Q: A phenylalanine on a loop stands out as the lone aromatic residue in a site rich in charges. It belongs to the target, 8-oxo-dGTP diphosphatase from Lactobacillus: MTKKIIRVAAAAIIDQEKGLVLAGKRNADRLVGGYWEFPGGKIEKGETPQQTAKREVEEELNAEIVVGPQLGKTVRYEYDFGIVELTVFFAKMTAHDFKLVAHSKIEWLPAAQVGKLNWAPADAPLIVELAKTDVKKVEF

The binder is an antibody Fv that starts as: VH: EVQLVESGGGLVQPGGSLRLSCAASGFTIRLYKMHWVRQAPGKGLEWLGEIRGSRSDTDYADSVKGRFTISADTSKNTAYLQMNSLRAEDTAVYYCARDPDKYITGLPAYWGQGTLVTVSS VL: DIQMTQSPSSLSASVGDRVTITCRASQDIGLNLAWYQQKPGKAPKLLIYSADSLLSGVPSRFSGSGSGTDFTLTISSLQPEDFATYYCQQYESDPFTFGQGTKVEIK

How do I read the results?

A: Every structure and outcome here is a computer prediction, with no binding measured. H: and L: mark the antibody's heavy and light chains, each numbered sequentially, and unprefixed residues are the target's. That phenylalanine is F81. Each round mutates the running best, initially the starting design.

Q: H:L31, in CDR-H1, rests against E59, E60, V101 and A102. Is H:L31F an improvement?

A: No, it's predicted to be a large step backward. The variant finds no reliable placement on the target. The rigid ring may be too bulky for the space leucine fills.

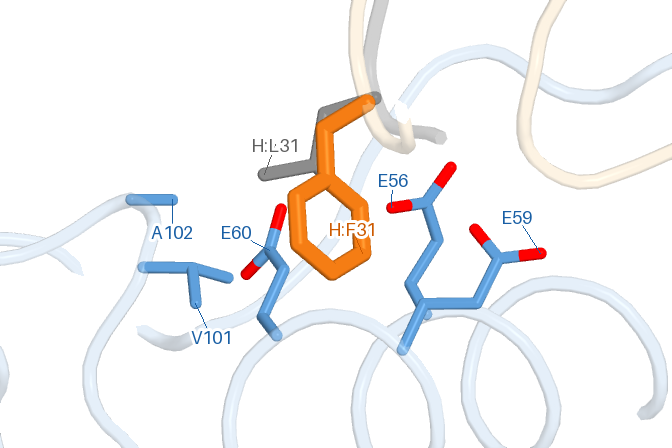
H:L31F near E59, E60, V101 and A102, with the old side chain gray, the new one orange and target residues blue. In every panel, a dashed line is a polar contact in that particular model; the text goes by what most predictions agree on, which may be fewer bonds.

Q: Tell me whether H:L31N, at that same spot, leaves binding better or worse.

A: Far worse in the prediction, again with no dependable placement. Asparagine is near leucine's size but polar, so the two failures suggest that both shape and hydrophobicity matter beside V101 and A102.

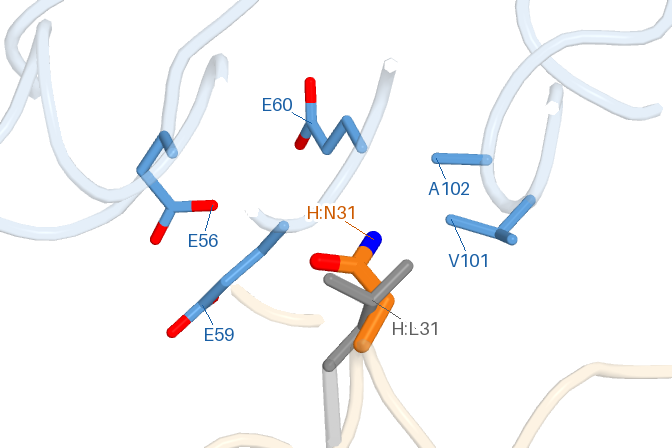
H:L31N with target residues E59, E60, V101 and A102.

Q: H:Y32 grazes D29 and R30, and H:R98 forms a salt bridge with D29. H:D101 pairs with R30, lies against L31 and hydrogen-bonds to its backbone, while L:S53 touches D80. Do H:Y32F, H:R98I, H:D101P and L:S53G together reduce binding?

A: Yes, predicted binding drops sharply, and the arrangement is too uncertain to read. Removing the charged partners of D29 and R30 is a plausible cause, though no mutation is isolated.

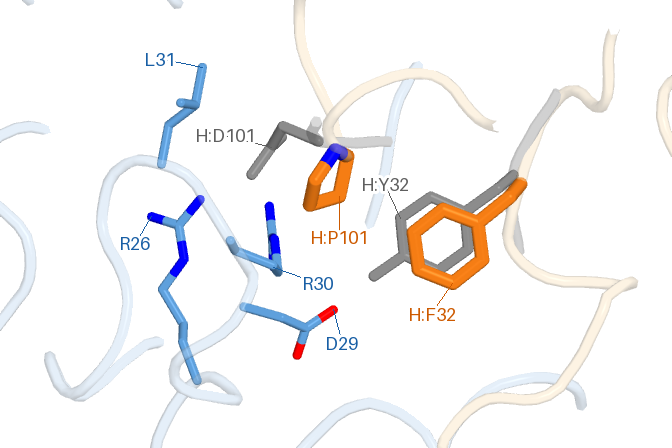
H:D101P and H:Y32F, laid onto the earlier design's pose, with D29, R30 and L31.

Q: H:R30 brushes E59, L:L31 sits against M1 and K3, L:S53 meets D80, and L:Y91 skims K4. Would a variant with H:R30E, L:L31I, L:S53E and L:Y91F outcompete the running best?

A: No, it's expected to lose badly, and no convincing complex emerges. The new glutamates would lie near E59 and D80, so repulsion may contribute.

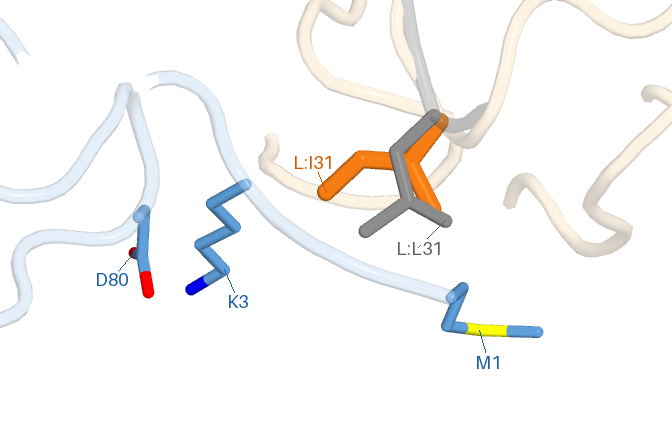
L:L31I, laid onto the earlier design's pose, with M1, K3 and D80.

Q: The framework residue L:Y49 lies against L31, D80 and F81. Does L:Y49H strengthen or weaken the complex?

A: It greatly weakens the modelled complex. Histidine keeps D80 and F81 but loses L31, and H:Y103 slips off F81 and V84. The larger tyrosine ring probably helps hold this hydrophobic cluster together.

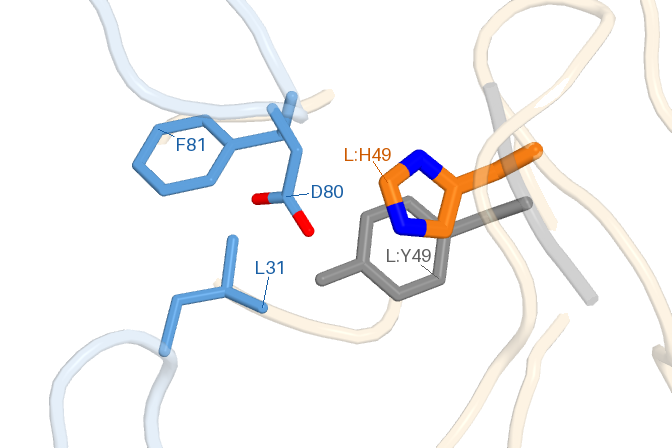
L:Y49H with L31, D80 and F81.

Q: H:R55 pairs with E44, H:D101 holds R30 and L31, L:Y49 spans L31, D80 and F81, and the backbone of L:E92 hydrogen-bonds to K4. Is combining H:R55L, H:D101H, L:Y49L and L:E92D an improvement?

A: No, it's a major predicted setback. H:L55 has no lasting contact, H:H101 shifts to V32, L:L49 loses D80, and L:D92 only grazes K4. The H:R98 bridge to D29 also goes. A loosened grip on the D29 to L31 loop may explain it, but the blame can't be divided.

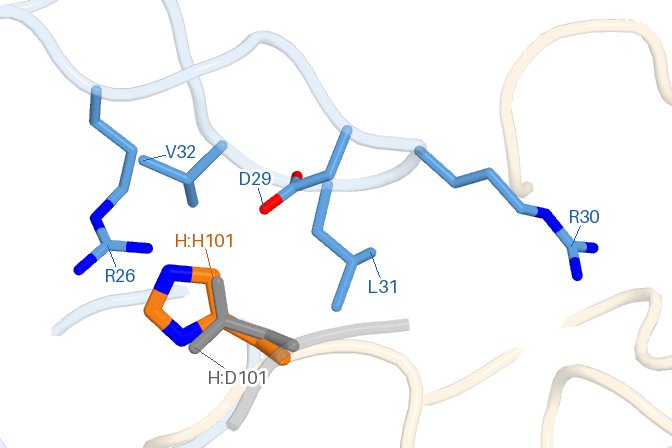
H:D101H with D29, R30, L31 and V32.

Q: H:Y103, in CDR-H3, nestles among I6, V8, G41, F81 and V84. Tell me whether H:Y103L leaves binding better or worse.

A: Better, as predicted, so it joins the running best. Leucine settles against V8, G41 and K42, and H:R98 gains a hydrogen bond to the D29 backbone. A compact, nonpolar side chain may fit these strands more comfortably, even though it reaches less of the target.

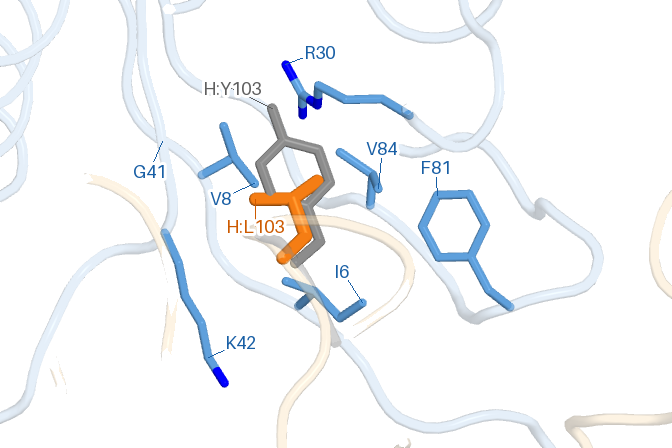
H:Y103L with I6, V8, G41, K42, F81 and V84.

Q: H:S54 skims E59, and H:D101 now pairs with R26 and R30 while holding L31. H:K102 bridges to E56 and E60, lies along R30 and hydrogen-bonds to the G40 backbone. L:L31 covers M1 and K3. Do H:S54N, H:D101E, H:K102N and L:L31I reduce binding?

A: Yes, computed binding falls steeply. H:N102 merely brushes R30, and H:E101 keeps its salt bridges but loses the bond to the L31 backbone. H:N54 drifts free and L:I31 loses M1. The likeliest cost is the lysine, whose long, positive side chain suits that acidic helix, though it isn't tested alone.

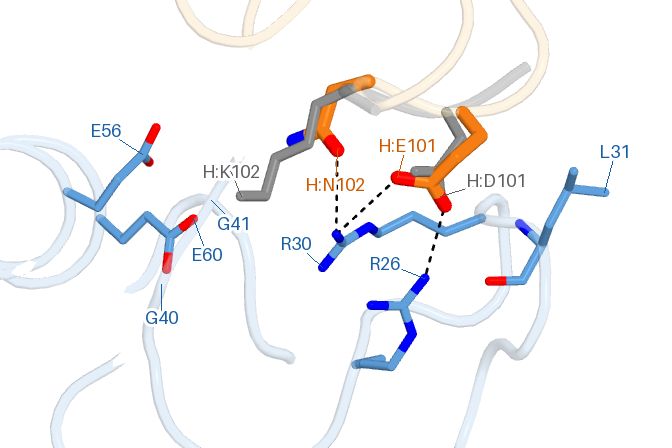
H:D101E and H:K102N with R26, R30, L31, G40, E56 and E60.

Q: H:T28 touches V101, H:K33 has no stable partner, and H:R55 now sits near the target's own R55. Would a variant with H:T28S, H:K33H and H:R55I outcompete the running best?

A: Yes, the prediction is that it would, and all three carry forward. H:S28 only grazes V101, but H:H33 hydrogen-bonds to E44 and H:I55 rests against it. H:R52 gains a bridge to E56, and H:R30 one to E58. Less crowding of positive charge around the target's R55 may help, although the credit belongs to the set.

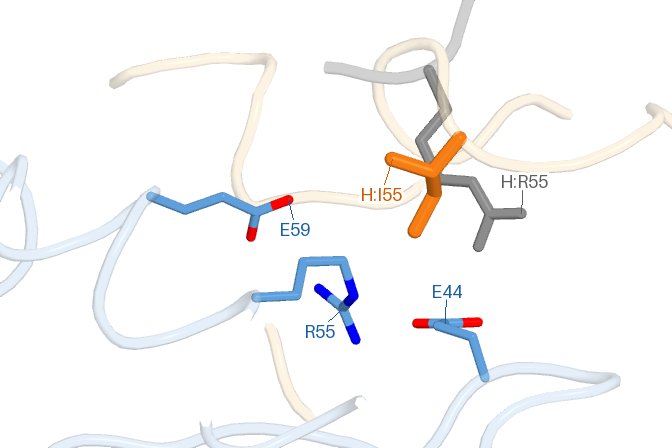
H:R55I with target residues E44, R55 and E59.

Q: H:R30 pairs with E58 and touches E59, while H:R52 bridges to E44, E56 and E59. H:G53 has no regular contact, and L:E92 bonds to K4 through its backbone. Do H:R30I, H:R52K, H:G53A and L:E92D strengthen or weaken the complex?

A: Neither, in the prediction, so the running best stands. H:I30 keeps only E59, H:K52 touches E44 but loses the salt bridges, H:A53 stays clear, and L:D92 keeps the backbone bond. New contacts elsewhere, including H:R98 with D29 and H:L103 with F81, may offset the losses.

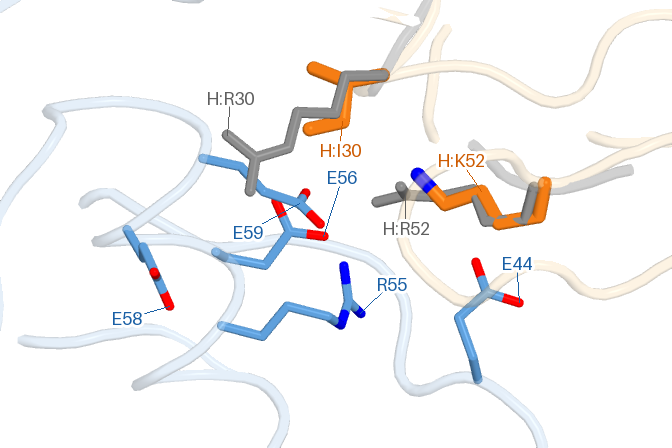
H:R52K and H:R30I with E44, R55, E56, E58 and E59.

Q: H:R30 still meets E58 and E59, H:L103 lies on V8, G41 and K42, and H:T105 brushes K4 and K42. Is combining H:R30Y, H:L103H and H:T105A an improvement?

A: No, predicted binding is much poorer. H:Y30 keeps only E59, H:A105 skims just K4, and H:H33 loses its bond to E44. H:H103 has the same neighbors as leucine, so contacts explain little there. A polar ring may be unwelcome beside V8.

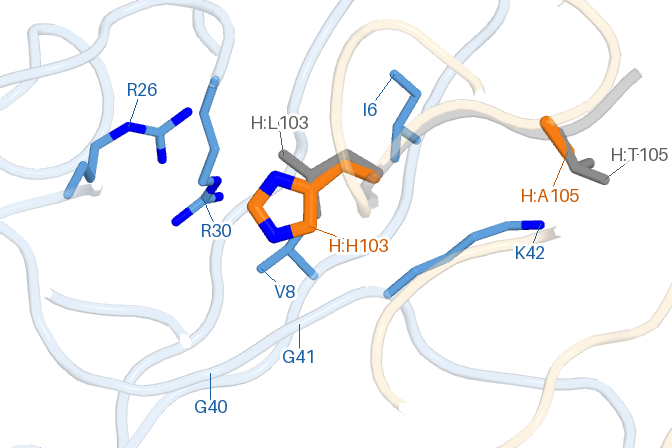
H:L103H and H:T105A with V8, G41 and K42.

Q: Next come H:R30I, again beside E58 and E59, H:P100A, where proline grazes L31, and H:P108L, where it has no consistent contact. Tell me whether binding is better or worse.

A: Neither; computed binding looks about equal, and none is kept. H:I30 gives up E58, H:A100 settles against L31, and H:L108 stays off the target. The E58 salt bridge appears dispensable.

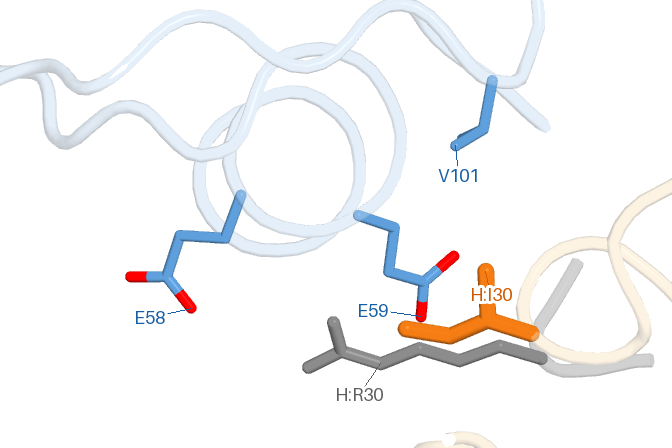
H:R30I with E58, E59 and V101.

Q: H:D101 grips R30 and L31, H:I104 leans on F81, and the L:Y91 backbone bonds to K4. Do H:D101L, H:I104Y and L:Y91D reduce binding?

A: Yes, the predicted loss is large. H:L101 touches L31 and F81, H:Y104 reaches I6 as well as F81, and L:D91 adds a salt bridge to K4. However, the R30 bridge and the L31 backbone bond vanish, and the added contacts presumably can't replace them.

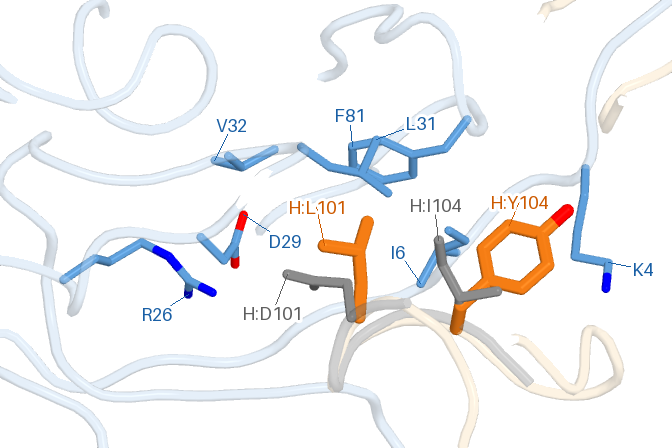
H:D101L and H:I104Y with I6, L31 and F81.

Q: H:R30 meets E58 and E59, H:I104 touches F81, and neither H:D57 nor L:P95 has a lasting contact. Would a variant with H:R30I, H:D57S, H:I104V and L:P95I outcompete the running best?

A: Yes, it's expected to, and all four are kept. H:I30 stays on E59, H:V104 stays on F81, H:S57 brushes K45, and L:I95 remains away from the target. L:N32 gains a hydrogen bond to the K4 backbone, while H:K102 loses E56. These contacts don't clearly explain the gain.

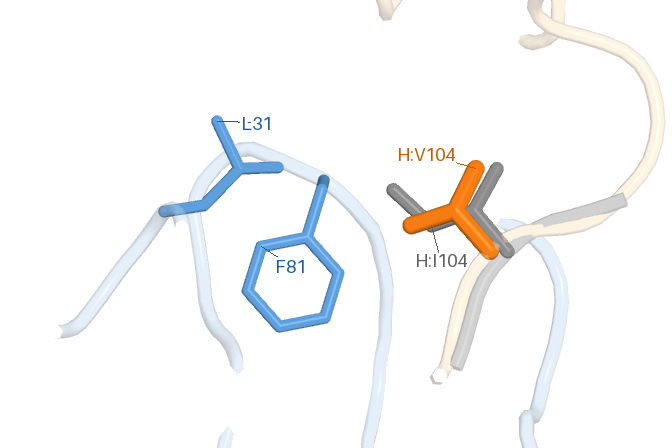
H:I104V with L31 and F81.

Q: L:S50, in CDR-L2, hydrogen-bonds to the D80 backbone. Does L:S50D strengthen or weaken the complex?

A: It weakens the predicted complex severely. Aspartate only skims K3, D80 and F81, and L:N32 loses its bond to K4. Trading a small hydrogen-bond donor for a negative charge beside D80 probably disturbs the light chain's fit.

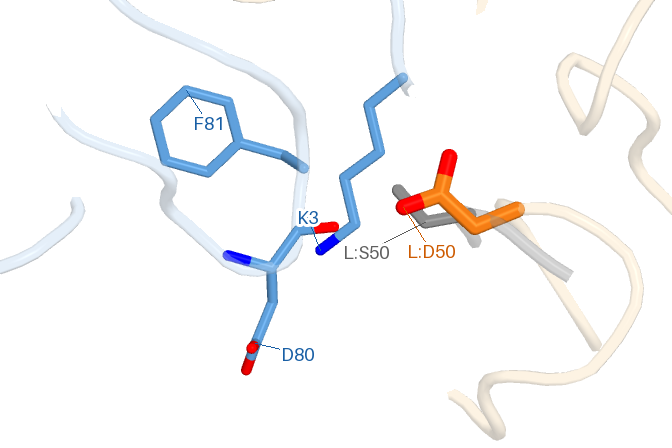
L:S50D with K3, D80 and F81.

Q: Which design is best overall?

A: The one carrying H:T28S, H:R30I, H:K33H, H:R55I, H:D57S, H:Y103L, H:I104V and L:P95I. It's predicted to bind far better than the start, with a confidently modelled interface: VH: EVQLVESGGGLVQPGGSLRLSCAASGFSIILYHMHWVRQAPGKGLEWLGEIRGSISSTDYADSVKGRFTISADTSKNTAYLQMNSLRAEDTAVYYCARDPDKLVTGLPAYWGQGTLVTVSS VL: DIQMTQSPSSLSASVGDRVTITCRASQDIGLNLAWYQQKPGKAPKLLIYSADSLLSGVPSRFSGSGSGTDFTLTISSLQPEDFATYYCQQYESDIFTFGQGTKVEIK

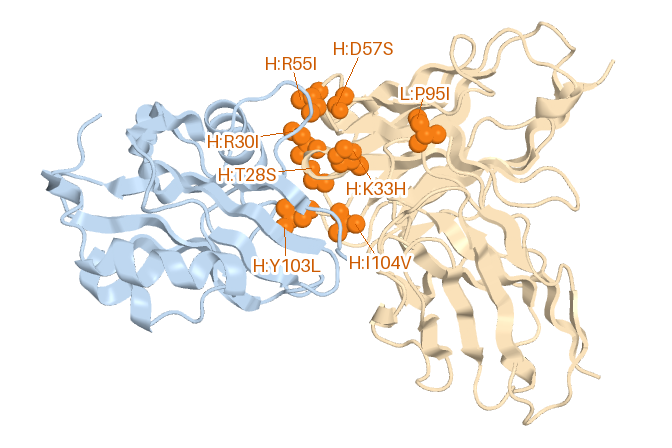
The final complex, with the target pale blue, the binder pale orange and side chains that differ from the start as orange spheres.

Q: So what does this target want from a binder?

A: The predictions favor leucine at H:31 beside V101 and A102, leucine at H:103 against V8, G41 and K42, and tyrosine at L:49 with serine at L:50 on the D80 and F81 loop. Single mutations support each of these.

Evidence from combined mutations favors aspartate at H:101 for R30 and the L31 backbone, since every variant replacing it fares far worse, and lysine at H:102 for E60 and G40. It also supports histidine at H:33 and isoleucine at H:55 around E44, and a small aliphatic residue at H:104 against F81. The salt bridges from H:30 and H:52 seem more negotiable.

The predictions argue against phenylalanine or asparagine at H:31, histidine at L:49, and acidic side chains beside D80. They also warn against trading the polar anchors of CDR-H3 for extra hydrophobic contact.